The target is PTS ascorbate transporter subunit IIB from Bacilli: MKKVLTVCGLGQGTSLILKMNVEQALADNDYQADVENTDLSAASSMNADYIFTSNEIAESLKEHSAKVIIINSFFDMEEINEAIQQNVD

The starting antibody Fv, numbered sequentially along each chain, is: VH: QVQLVQSGAEVKKPGASVKVSCKASGYTSDDYLINWMRQAPGQGLEWMGWINHYRGRTTYADKFQGRVTFTLDTSISTAYMELSRLRSDDTAVYYCARLDLNDDFESEYWGQGTLVTVSS VL: DVVMTQSPLSLPVTLGQPASISCRSSQSPVNSDATRLRHWYLQKPGQSPQLLIYLLSNRASGVPDRFSGSGSGTDFTLKISRVEAEDVGVYYCMQYIRGRATFGQGTKLEIK

Backbone model:
């Protein structure tokens, strides 16, 4: 089972939106994954296969071993599905 | 304090199009989403879709896919909703609502509504 | 399509008494965290809808603490501990699923 982090610098509710839409999109693309939302400081010390995040936060995660996937619109399922199809094995 | 002011009431014939504007003033966040809803007379709220500030990305409710277009003119802080091929059952009050994505859903501002009447 | 079913559709209440409005979603989200994307709105007579409760249980700014929200699974509830005259209007539940919003039919609260 793949480990996925969602990392957002915005408020608690927008982080929840990204987590839920990423979980839904992974399920819709037939991926089994454990999705957890967290903040940047916690993410730096966590193991993951993939990290979905914003463009600003992605810069701070360049040293992380996970594949970092940038999402610009957390509400946009079409963007998230495309990102999964292009980046998630 | 954010205010959303919508364009005035319109009367249209079946088959026409209507374009409703929604202008924001008093606050200009760069990270926002505009929801569009309508409310037919004596009926409940119906979600039509949203437009996001980022590159004008949109999602349309399935019922309106192919008939509705949302646009933004950020230079005048105005969102637009255009509904084409109008039918009498499109008669409704149309609302815009602005969600500031930096406020974690805590702030949501609604326009005053725009009555669109479709009659032959 | 997601269908949100509110109950009751008409709610006459005596001033000072409690009121309860329920909402049921036809679809469960993929996980239980998604149930928190549930909101309540109030449309007072002649006004635009206004946000009342966001993320299941948080009161919007200026909303009195006699309003509370809760829920789990497909069901969620708005409660008013003591109804006041200013609470008259139509209440709507709403839920985001798959980046899409769905409203309930509305519950008309009136003073009997």
């Amino acid at each position: 089972m793949k480990k996925v982090l969602t990392v957002c610098g915005l408020g608690q509710g927008t982080s929840l939106i990204l987590k839920m839409n990423v979980e839904q999109a992974l399920a819709d693309n037939d991926y089994q994954a454990d999705v957890e939302n967290t903040d940047l400081s916690a993410a730096s010390s966590m193991n993951a296969d993939y990290i979905f995040t914003s463009n600003e936060i992605a810069e701070s995660l360049k040293e992380h071993s996970a594949k970092v996937i940038i999402i610009n619109s957390f509400f946009d399922m079409e963007e998230i599905n495309e990102a999964i199809q292009q980046n998630v094995d | 304090q954010v205010q959303l002011v919508q364009s005035g009431a319109e009367v249209k014939k079946p088959g026409a199009s209507v374009k409703v504007s929604c202008k924001a003033s008093g606050y200009t966040s760069d990270d926002y989403l505009i929801n569009w809803m309508r409310q037919a007379p004596g009926q409940g709220l119906e979600w039509m879709g949203w437009i996001n500030h980022y590159r004008g990305r949109t999602t349309y409710a399935d019922k309106f896919q192919g008939r509705v277009t949302f646009t933004l003119d950020t230079s005048i802080s105005t969102a637009y909703m255009e509904l084409s091929r109008l039918r009498s059952d499109d008669t409704a009050v149309y609302y815009c609502a602005r969600l500031d994505l930096n406020d974690d859903f805590e702030s949501e501002y609604w326009g005053q509504g725009t009555l669109v009447t479709v009659s032959s | 399509d997601v269908v949100m079913t509110q109950s009751p559709l008409s709610l006459p209440v005596t001033l000072g008494q409690p009121a309860s409005i329920s909402c049921r979603s036809s679809q469960s989200p993929v996980n239980s965290d998604a149930t928190r994307l549930r909101h309540w709105y109030l449309q007072k007579p002649g006004q635009s809808p206004q946000l009342l409760i966001y993320l299941l249980s948080n009161r919007a700014s200026g909303v009195p603490d006699r309003f509370s929200g809760s829920g789990s699974g497909t069901d969620f509830t708005l409660k008013i501990s003591r109804v006041e005259a200013e609470d008259v209007g139509v209440y709507y539940c709403m839920q985001y699923i798959r980046g899409r919003a769905t409203f309930g039919q509305g519950t008309k609260l009136e003073i009997k």

All structures and outcomes described here are computed predictions, and none has been tested by experiment.

With VL D33S + VL R98Y, predicted binding weakens. In the starting design, VL D33 forms a salt bridge with target K19, while VL R98 lies against target Q24 and pairs with D28. Neither serine nor tyrosine supplies the matching charge, and the variant cannot be placed reliably on the target. Lost charge pairing may contribute, though neither swap can be singled out. The starting design remains the current lead.

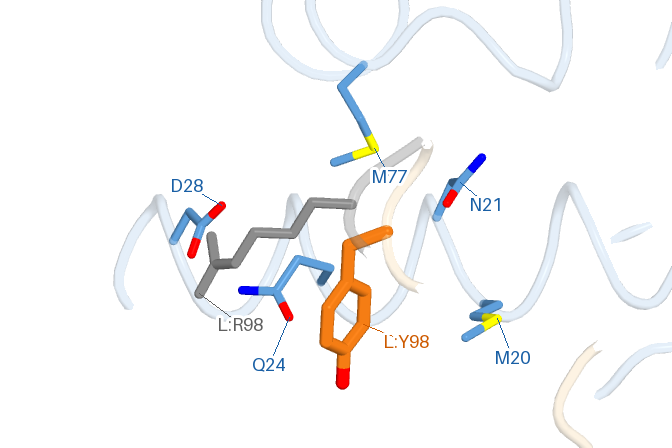
VL R98Y is shown near target Q24 and D28, with the old side chain gray, the new one orange and target residues blue. Here and below, any dashes link polar atoms that lie close in one sampled model; a bond that most other predictions lack is treated as absent in the text.

Binding affinity following VL V30L + VL N31S is predicted to be much higher. Valine touches only target Q24, whereas the longer leucine covers E23 as well, and serine preserves the hydrogen bond that asparagine makes to E23. Nearby, VL D33 gains packing against target L16 and K19, and VL L37 against L16. The CDR-L1 loop as a whole seems to fit the target helix more closely. Both swaps are carried forward in the new lead.

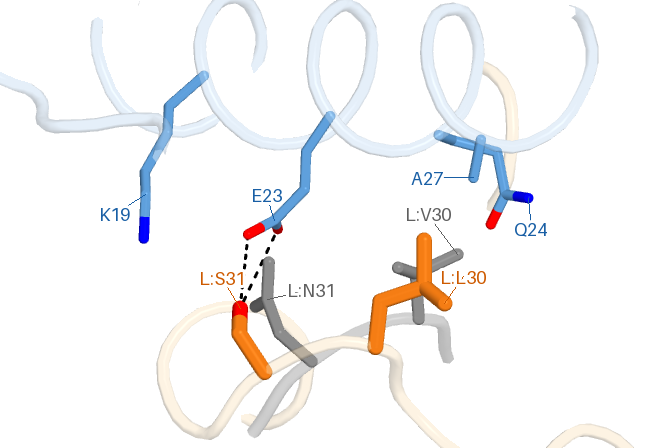
VL V30L + VL N31S is shown beside target K19, E23, Q24 and A27.

VL D33E + VL A60I leaves modelled binding about where it is. Glutamate still rests against target L16 and K19 but loses the salt bridge that aspartate makes to K19, which suggests that this charge pair is dispensable here. VL position 60 has no lasting contact with the target as either residue. Neither swap is kept.

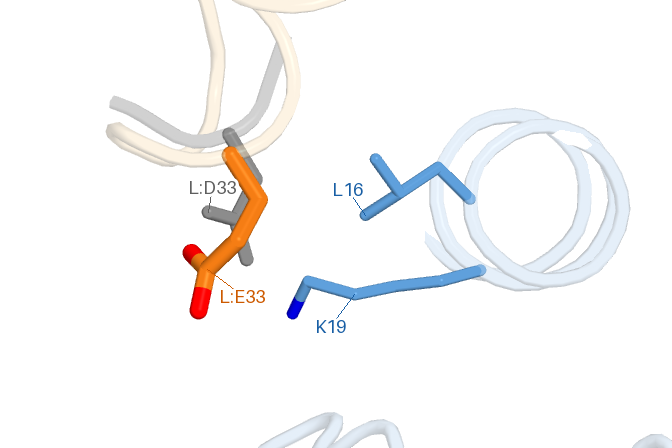
VL D33E is shown with target L16 and K19.

Engagement of the target by the VH W50N + VL L30T variant is predicted to fall sharply. The broad tryptophan ring covers target F75 and D76, while the small, polar asparagine holds on to neither. Threonine trades leucine's packing for hydrogen bonds to target Q24 and contact with A27. Elsewhere, VH D104 loses its hold on target G11 and Q12. The new polar contacts apparently cannot offset these losses, and the current lead stands.

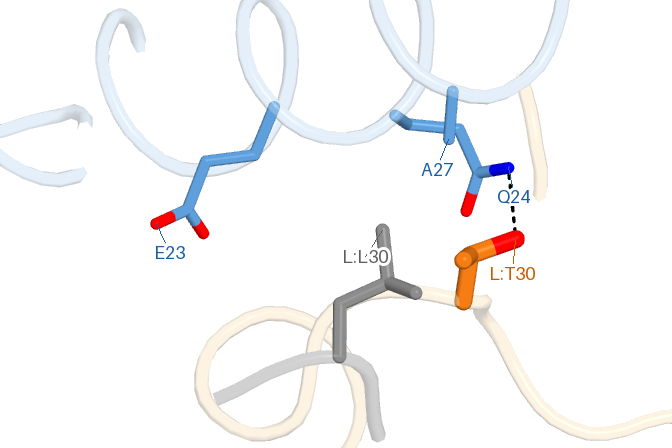
VL L30T is shown with target E23, Q24 and A27.

With VH N102L + VL L30Q, computed binding weakens. VH position 102 only grazes the target near L10 before and after. Glutamine at VL position 30 merely brushes target E23 and Q24, where leucine sits snugly, and neighboring VL S31 loses its hydrogen bond to E23. A looser CDR-L1 may outweigh the contact that VH L99 gains with target F75. The pair is dropped.

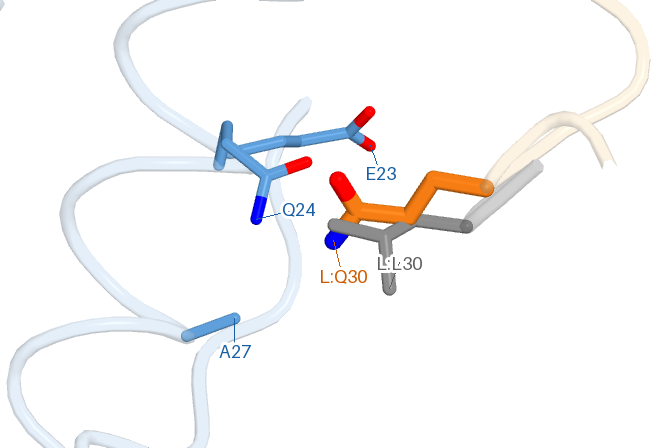
VL L30Q is shown beside target E23, Q24 and A27.

Predicted affinity following VH R57K + VL G99K turns out much lower. The VH lysine keeps arginine's charge but pairs with target E78 instead of D76. The VL lysine leans on target M77 and gives up glycine's backbone hydrogen bond to N21. The antibody shifts, and although it picks up other contacts, VH F105 leaves target F75 and VH Y54 loses its hydrogen bond to N72. Conserving a charge need not conserve its partner. The current lead stays.

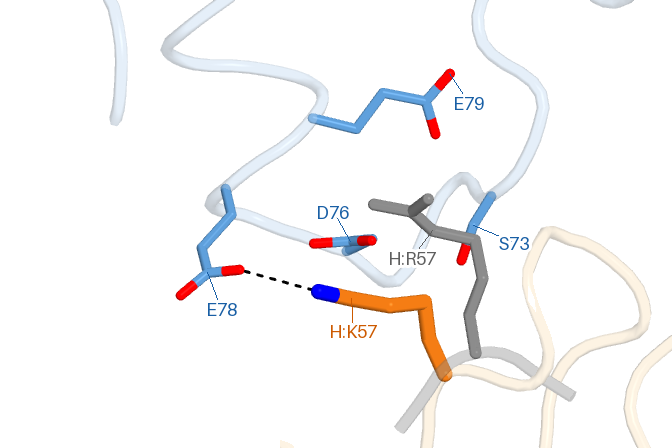
VH R57K is shown among target S73, D76, E78 and E79.

VL L37I + VL G99H pushes expected binding steeply downward. In the current lead, VL L37 nestles among the hydrophobic target residues L16, I17 and M20, and the backbone of VL G99 bonds to target N21. Isoleucine moves a branch closer to the backbone, while histidine puts a ring where there is no side chain. Either could disturb a close fit, but no dependable complex emerges to show which. The variant is set aside.

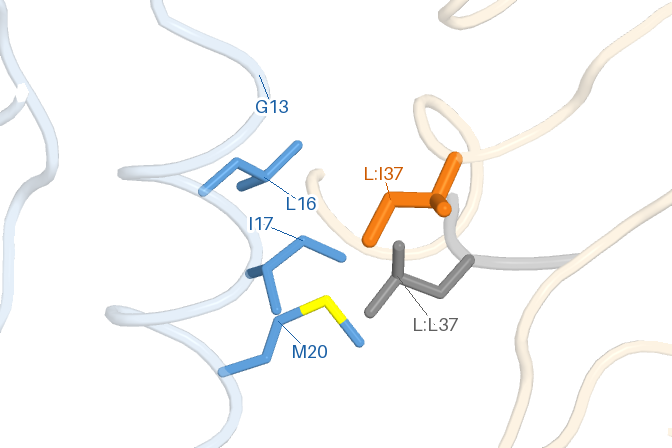
VL L37I is shown with target G13, L16, I17 and M20.

Modelled engagement by the VL L30H + VL R98L variant wanes greatly. Histidine only skims target E23 and Q24, where leucine packs. The new leucine at VL position 98 still meets target Q24 but cannot replace arginine's salt bridge to D28, and adjacent VL G99 loses its bond to target N21. Weakening both VL loops along the same helix plausibly explains the drop. Neither swap is retained.

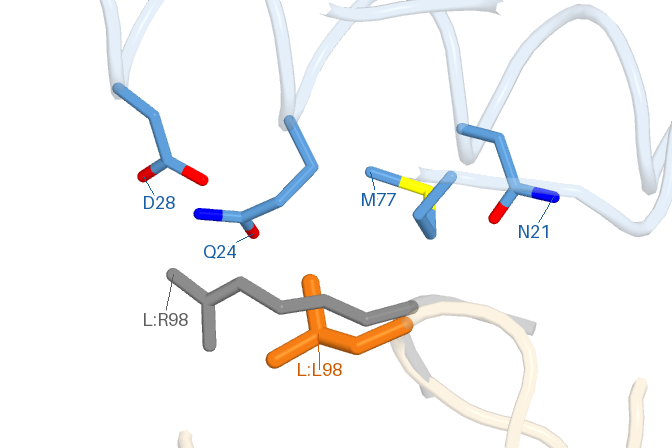
VL R98L is shown with target N21, Q24, D28 and M77.

With VL D33W + VL R98L, predicted binding weakens severely. Hydrophobic side chains replace the charged partners of target K19 and D28, and the variant's position on the target becomes uncertain. Each step so far that removes VL R98 fares worse, hinting that the arginine matters, although another swap always accompanies its loss. The current lead is unchanged.

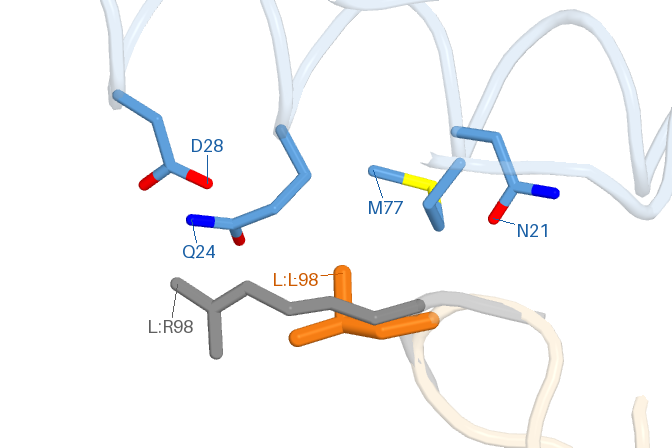
VL R98L is shown near target Q24 and D28, along with N21 and M77.

Computed affinity following VH L33K + VH D104L turns out far lower. In the current lead, VH L33 lies against target F75, and VH D104 hydrogen-bonds to the backbone of target Q12 and G13. A carboxylate suits exposed backbone NH groups, to which a leucine side chain cannot bond, and lysine brings a charge into a hydrophobic contact. Both swaps look costly, though there is no trustworthy structure to confirm it, and both are discarded.

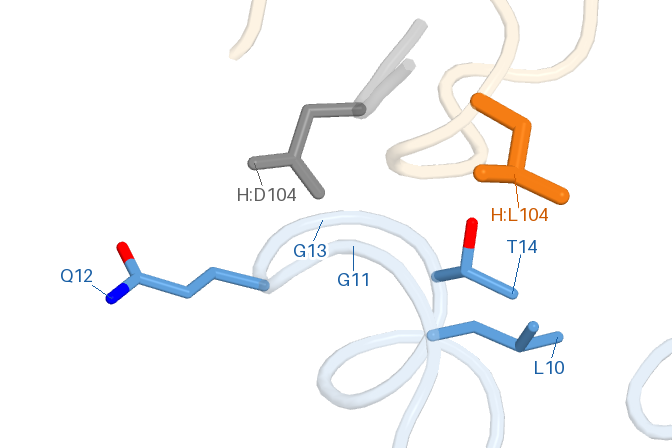
VH D104L, laid onto the earlier design's pose, is shown beside target L10 through T14.

VH Y54D + VL G99A drives predicted binding far down. Tyrosine both packs against target N72 and hydrogen-bonds to it, while the shorter aspartate hardly reaches it. Alanine touches target F75 but forfeits glycine's backbone bond to N21. VH L101 also loses target F75, and VH D104 loosens from G11 and Q12, so the disturbance appears to spread into CDR-H3. The current lead holds.

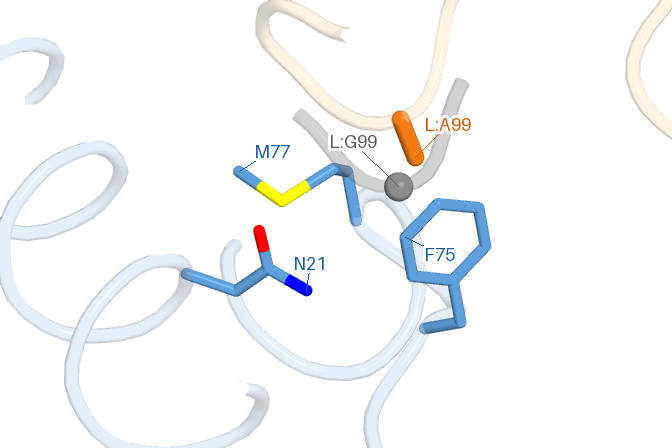
VL G99A is shown with target N21, F75 and M77.

Engagement by the VH L99W + VH N102Y variant is expected to wane. Both rings turn glancing contacts into fuller ones: tryptophan settles against target I17 and F75, and tyrosine against L10. However, VL Y96 loses its contact with target I17. Tryptophan may compete for space that is already well used, but the contacts do not clearly explain the decline. The swaps are not adopted.

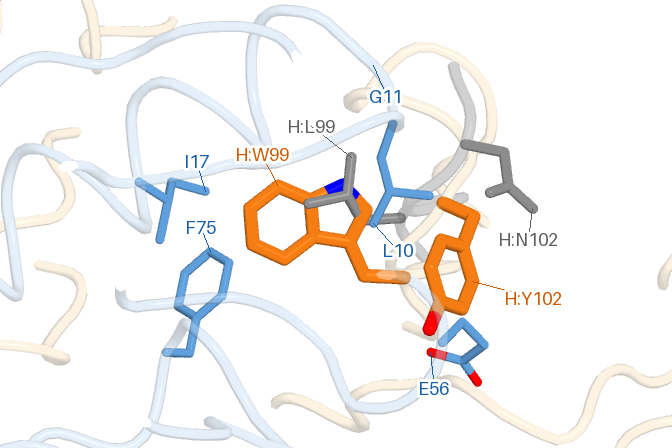
VH L99W + VH N102Y is shown with target L10, G11, I17 and F75.

With VH N102R + VL D33W, modelled binding weakens. Arginine, like asparagine, stays at the fringe near target G11. Tryptophan keeps the packing against target L16 and K19 without the salt bridge. Elsewhere, VL L55 gains target L16, while VH D104 loses G11 and VL Y96 loses I17. Since the earlier VL D33E variant sheds the same salt bridge harmlessly, added bulk or these indirect losses seem likelier causes. The current lead remains.

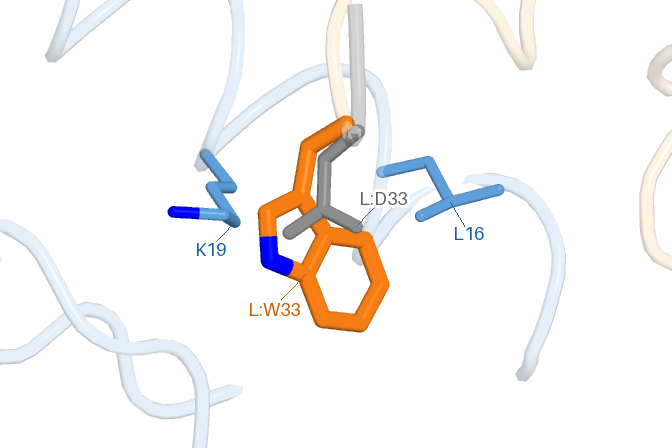
VL D33W is shown beside target L16 and K19.

Predicted affinity following VH F105T + VL L30Y comes out much lower. VH F105 spans target G13, I17 and F75, a surface that threonine is probably too small to cover. Tyrosine, meanwhile, puts a large ring where VL L30 fits against target E23 and Q24. The variant finds no convincing placement, so a cavity at one site and crowding at the other remain inferences. Neither swap goes forward.

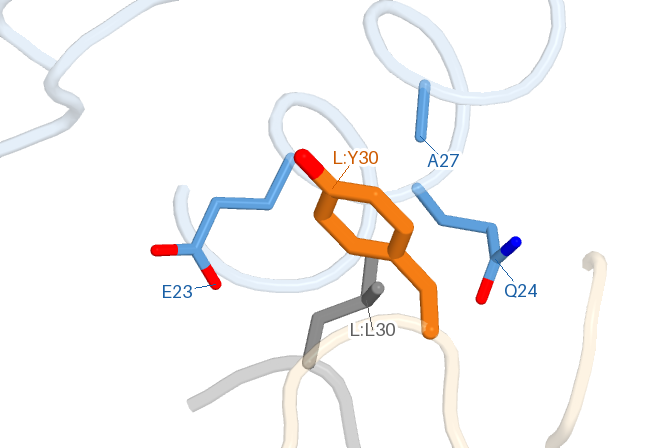
VL L30Y is shown with target E23, Q24 and A27.

VH L33Y + VH L99N sends computed binding sharply downward. Both leucines border target F75, VH L33 closely and VH L99 lightly. Tyrosine may overfill this space, and asparagine offers a polar amide to a nonpolar ring, but the complex is too uncertain for new contacts to be read. The current lead keeps its leucines.

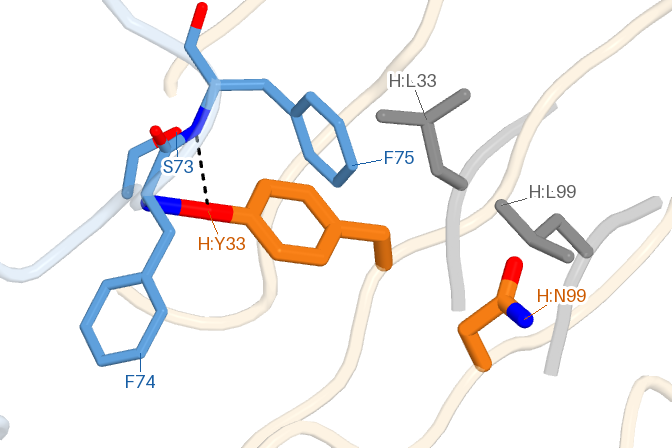
VH L33Y + VH L99N is shown near target S73, F74 and F75.

Predicted engagement by the VH L99K + VL L55F variant drops steeply. Phenylalanine extends leucine's contact with target G13 to include I17, but lysine loses even the light touch of VH L99 on target F75. VH D104 again lets go of target G11 and Q12. A charge beside the hydrophobic cluster could unsettle CDR-H3, as could crowding by the new ring. This pair is also left behind.

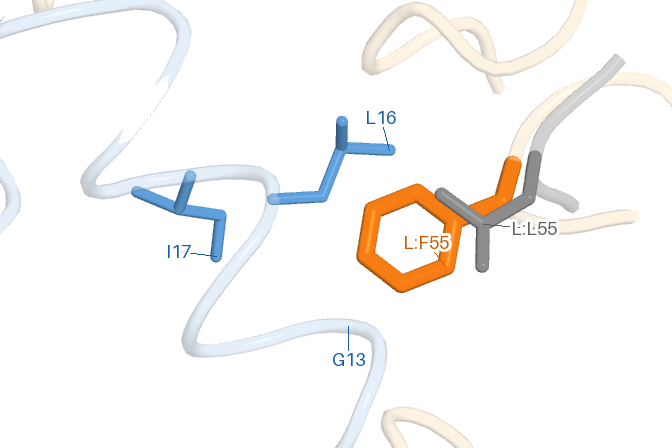
VL L55F is shown with target G13, L16 and I17.

With VH D31N + VL L37I, predicted binding improves. VH position 31 loses its charge but still only grazes target L10, and isoleucine meets the same target L16, I17 and M20 as leucine. The contacts therefore do not explain the gain, and neither swap can take sole credit. The result does suggest that histidine is the main liability in the earlier VL L37I + VL G99H step. VH D31N and VL L37I both join the current lead.

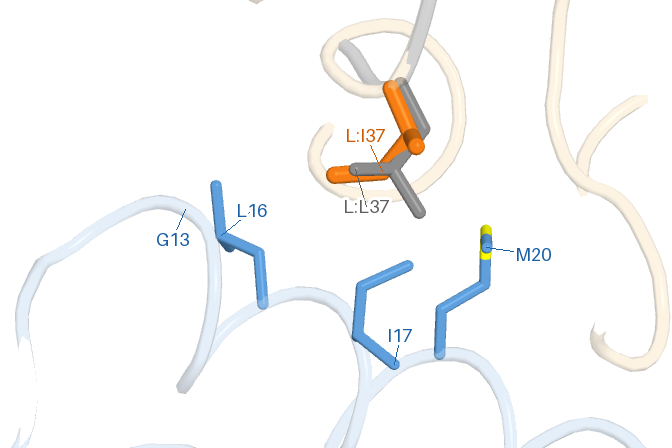
VL L37I is shown against target L16, I17 and M20, with G13 nearby.

Expected affinity following VH N52S + VL N58D turns out essentially unchanged. Serine loses asparagine's hydrogen bond to target S73 and only brushes that residue, so the bond seems to contribute little. VL position 58 makes no persistent target contact in either form. The current lead is kept without these swaps.

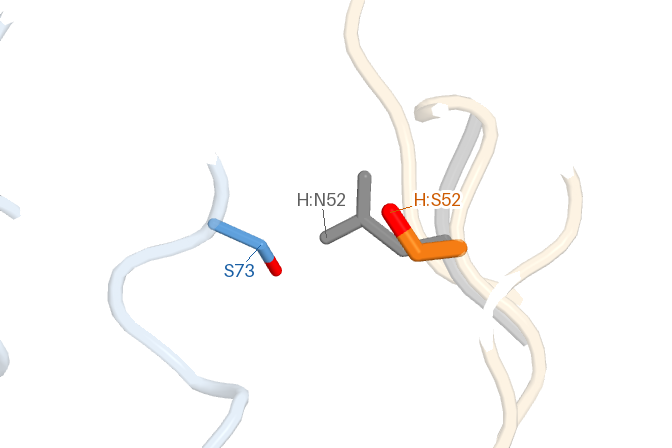
VH N52S is shown beside target S73.

The best design overall carries VH D31N + VL V30L + VL N31S + VL L37I. It is predicted to bind far better than the starting design, with moderate confidence in its modelled interface.

Its sequence is: VH: QVQLVQSGAEVKKPGASVKVSCKASGYTSDNYLINWMRQAPGQGLEWMGWINHYRGRTTYADKFQGRVTFTLDTSISTAYMELSRLRSDDTAVYYCARLDLNDDFESEYWGQGTLVTVSS VL: DVVMTQSPLSLPVTLGQPASISCRSSQSPLSSDATRIRHWYLQKPGQSPQLLIYLLSNRASGVPDRFSGSGSGTDFTLKISRVEAEDVGVYYCMQYIRGRATFGQGTKLEIK

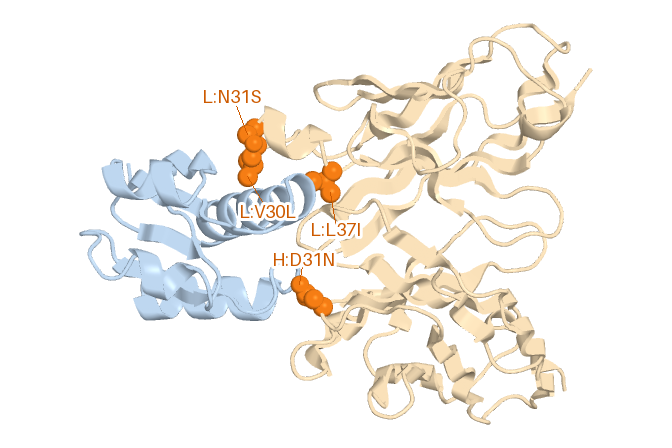
The whole final complex is shown with the target pale blue, the binder pale orange and the side chains that differ from the start as orange spheres.

The predictions favor a binder that surrounds target F75 with aliphatic and aromatic side chains, here VH L33, W50, L99, L101 and F105 together with VL Y96. Along the target helix, they favor medium-sized hydrophobic residues, VL L30 against E23 and Q24 and VL I37 against L16, I17 and M20, with a small hydrogen-bonding serine at VL position 31. The polar contacts that appear worth preserving are VH D104 to the target backbone near G13, VH Y54 to target N72, VH R57 to target D76, VL R98 to target D28, and the backbone of VL G99 to target N21. The salt bridge to target K19 and the hydrogen bond to target S73 look more negotiable.

Because the swaps come in pairs, the warnings for individual positions are tentative. The predictions argue against charged, polar or oversized replacements around target F75, against adding a side chain at VL G99, and against giving up VH D104 or either interface arginine. Extra contact at one site is not favored when it loosens the contacts already in place.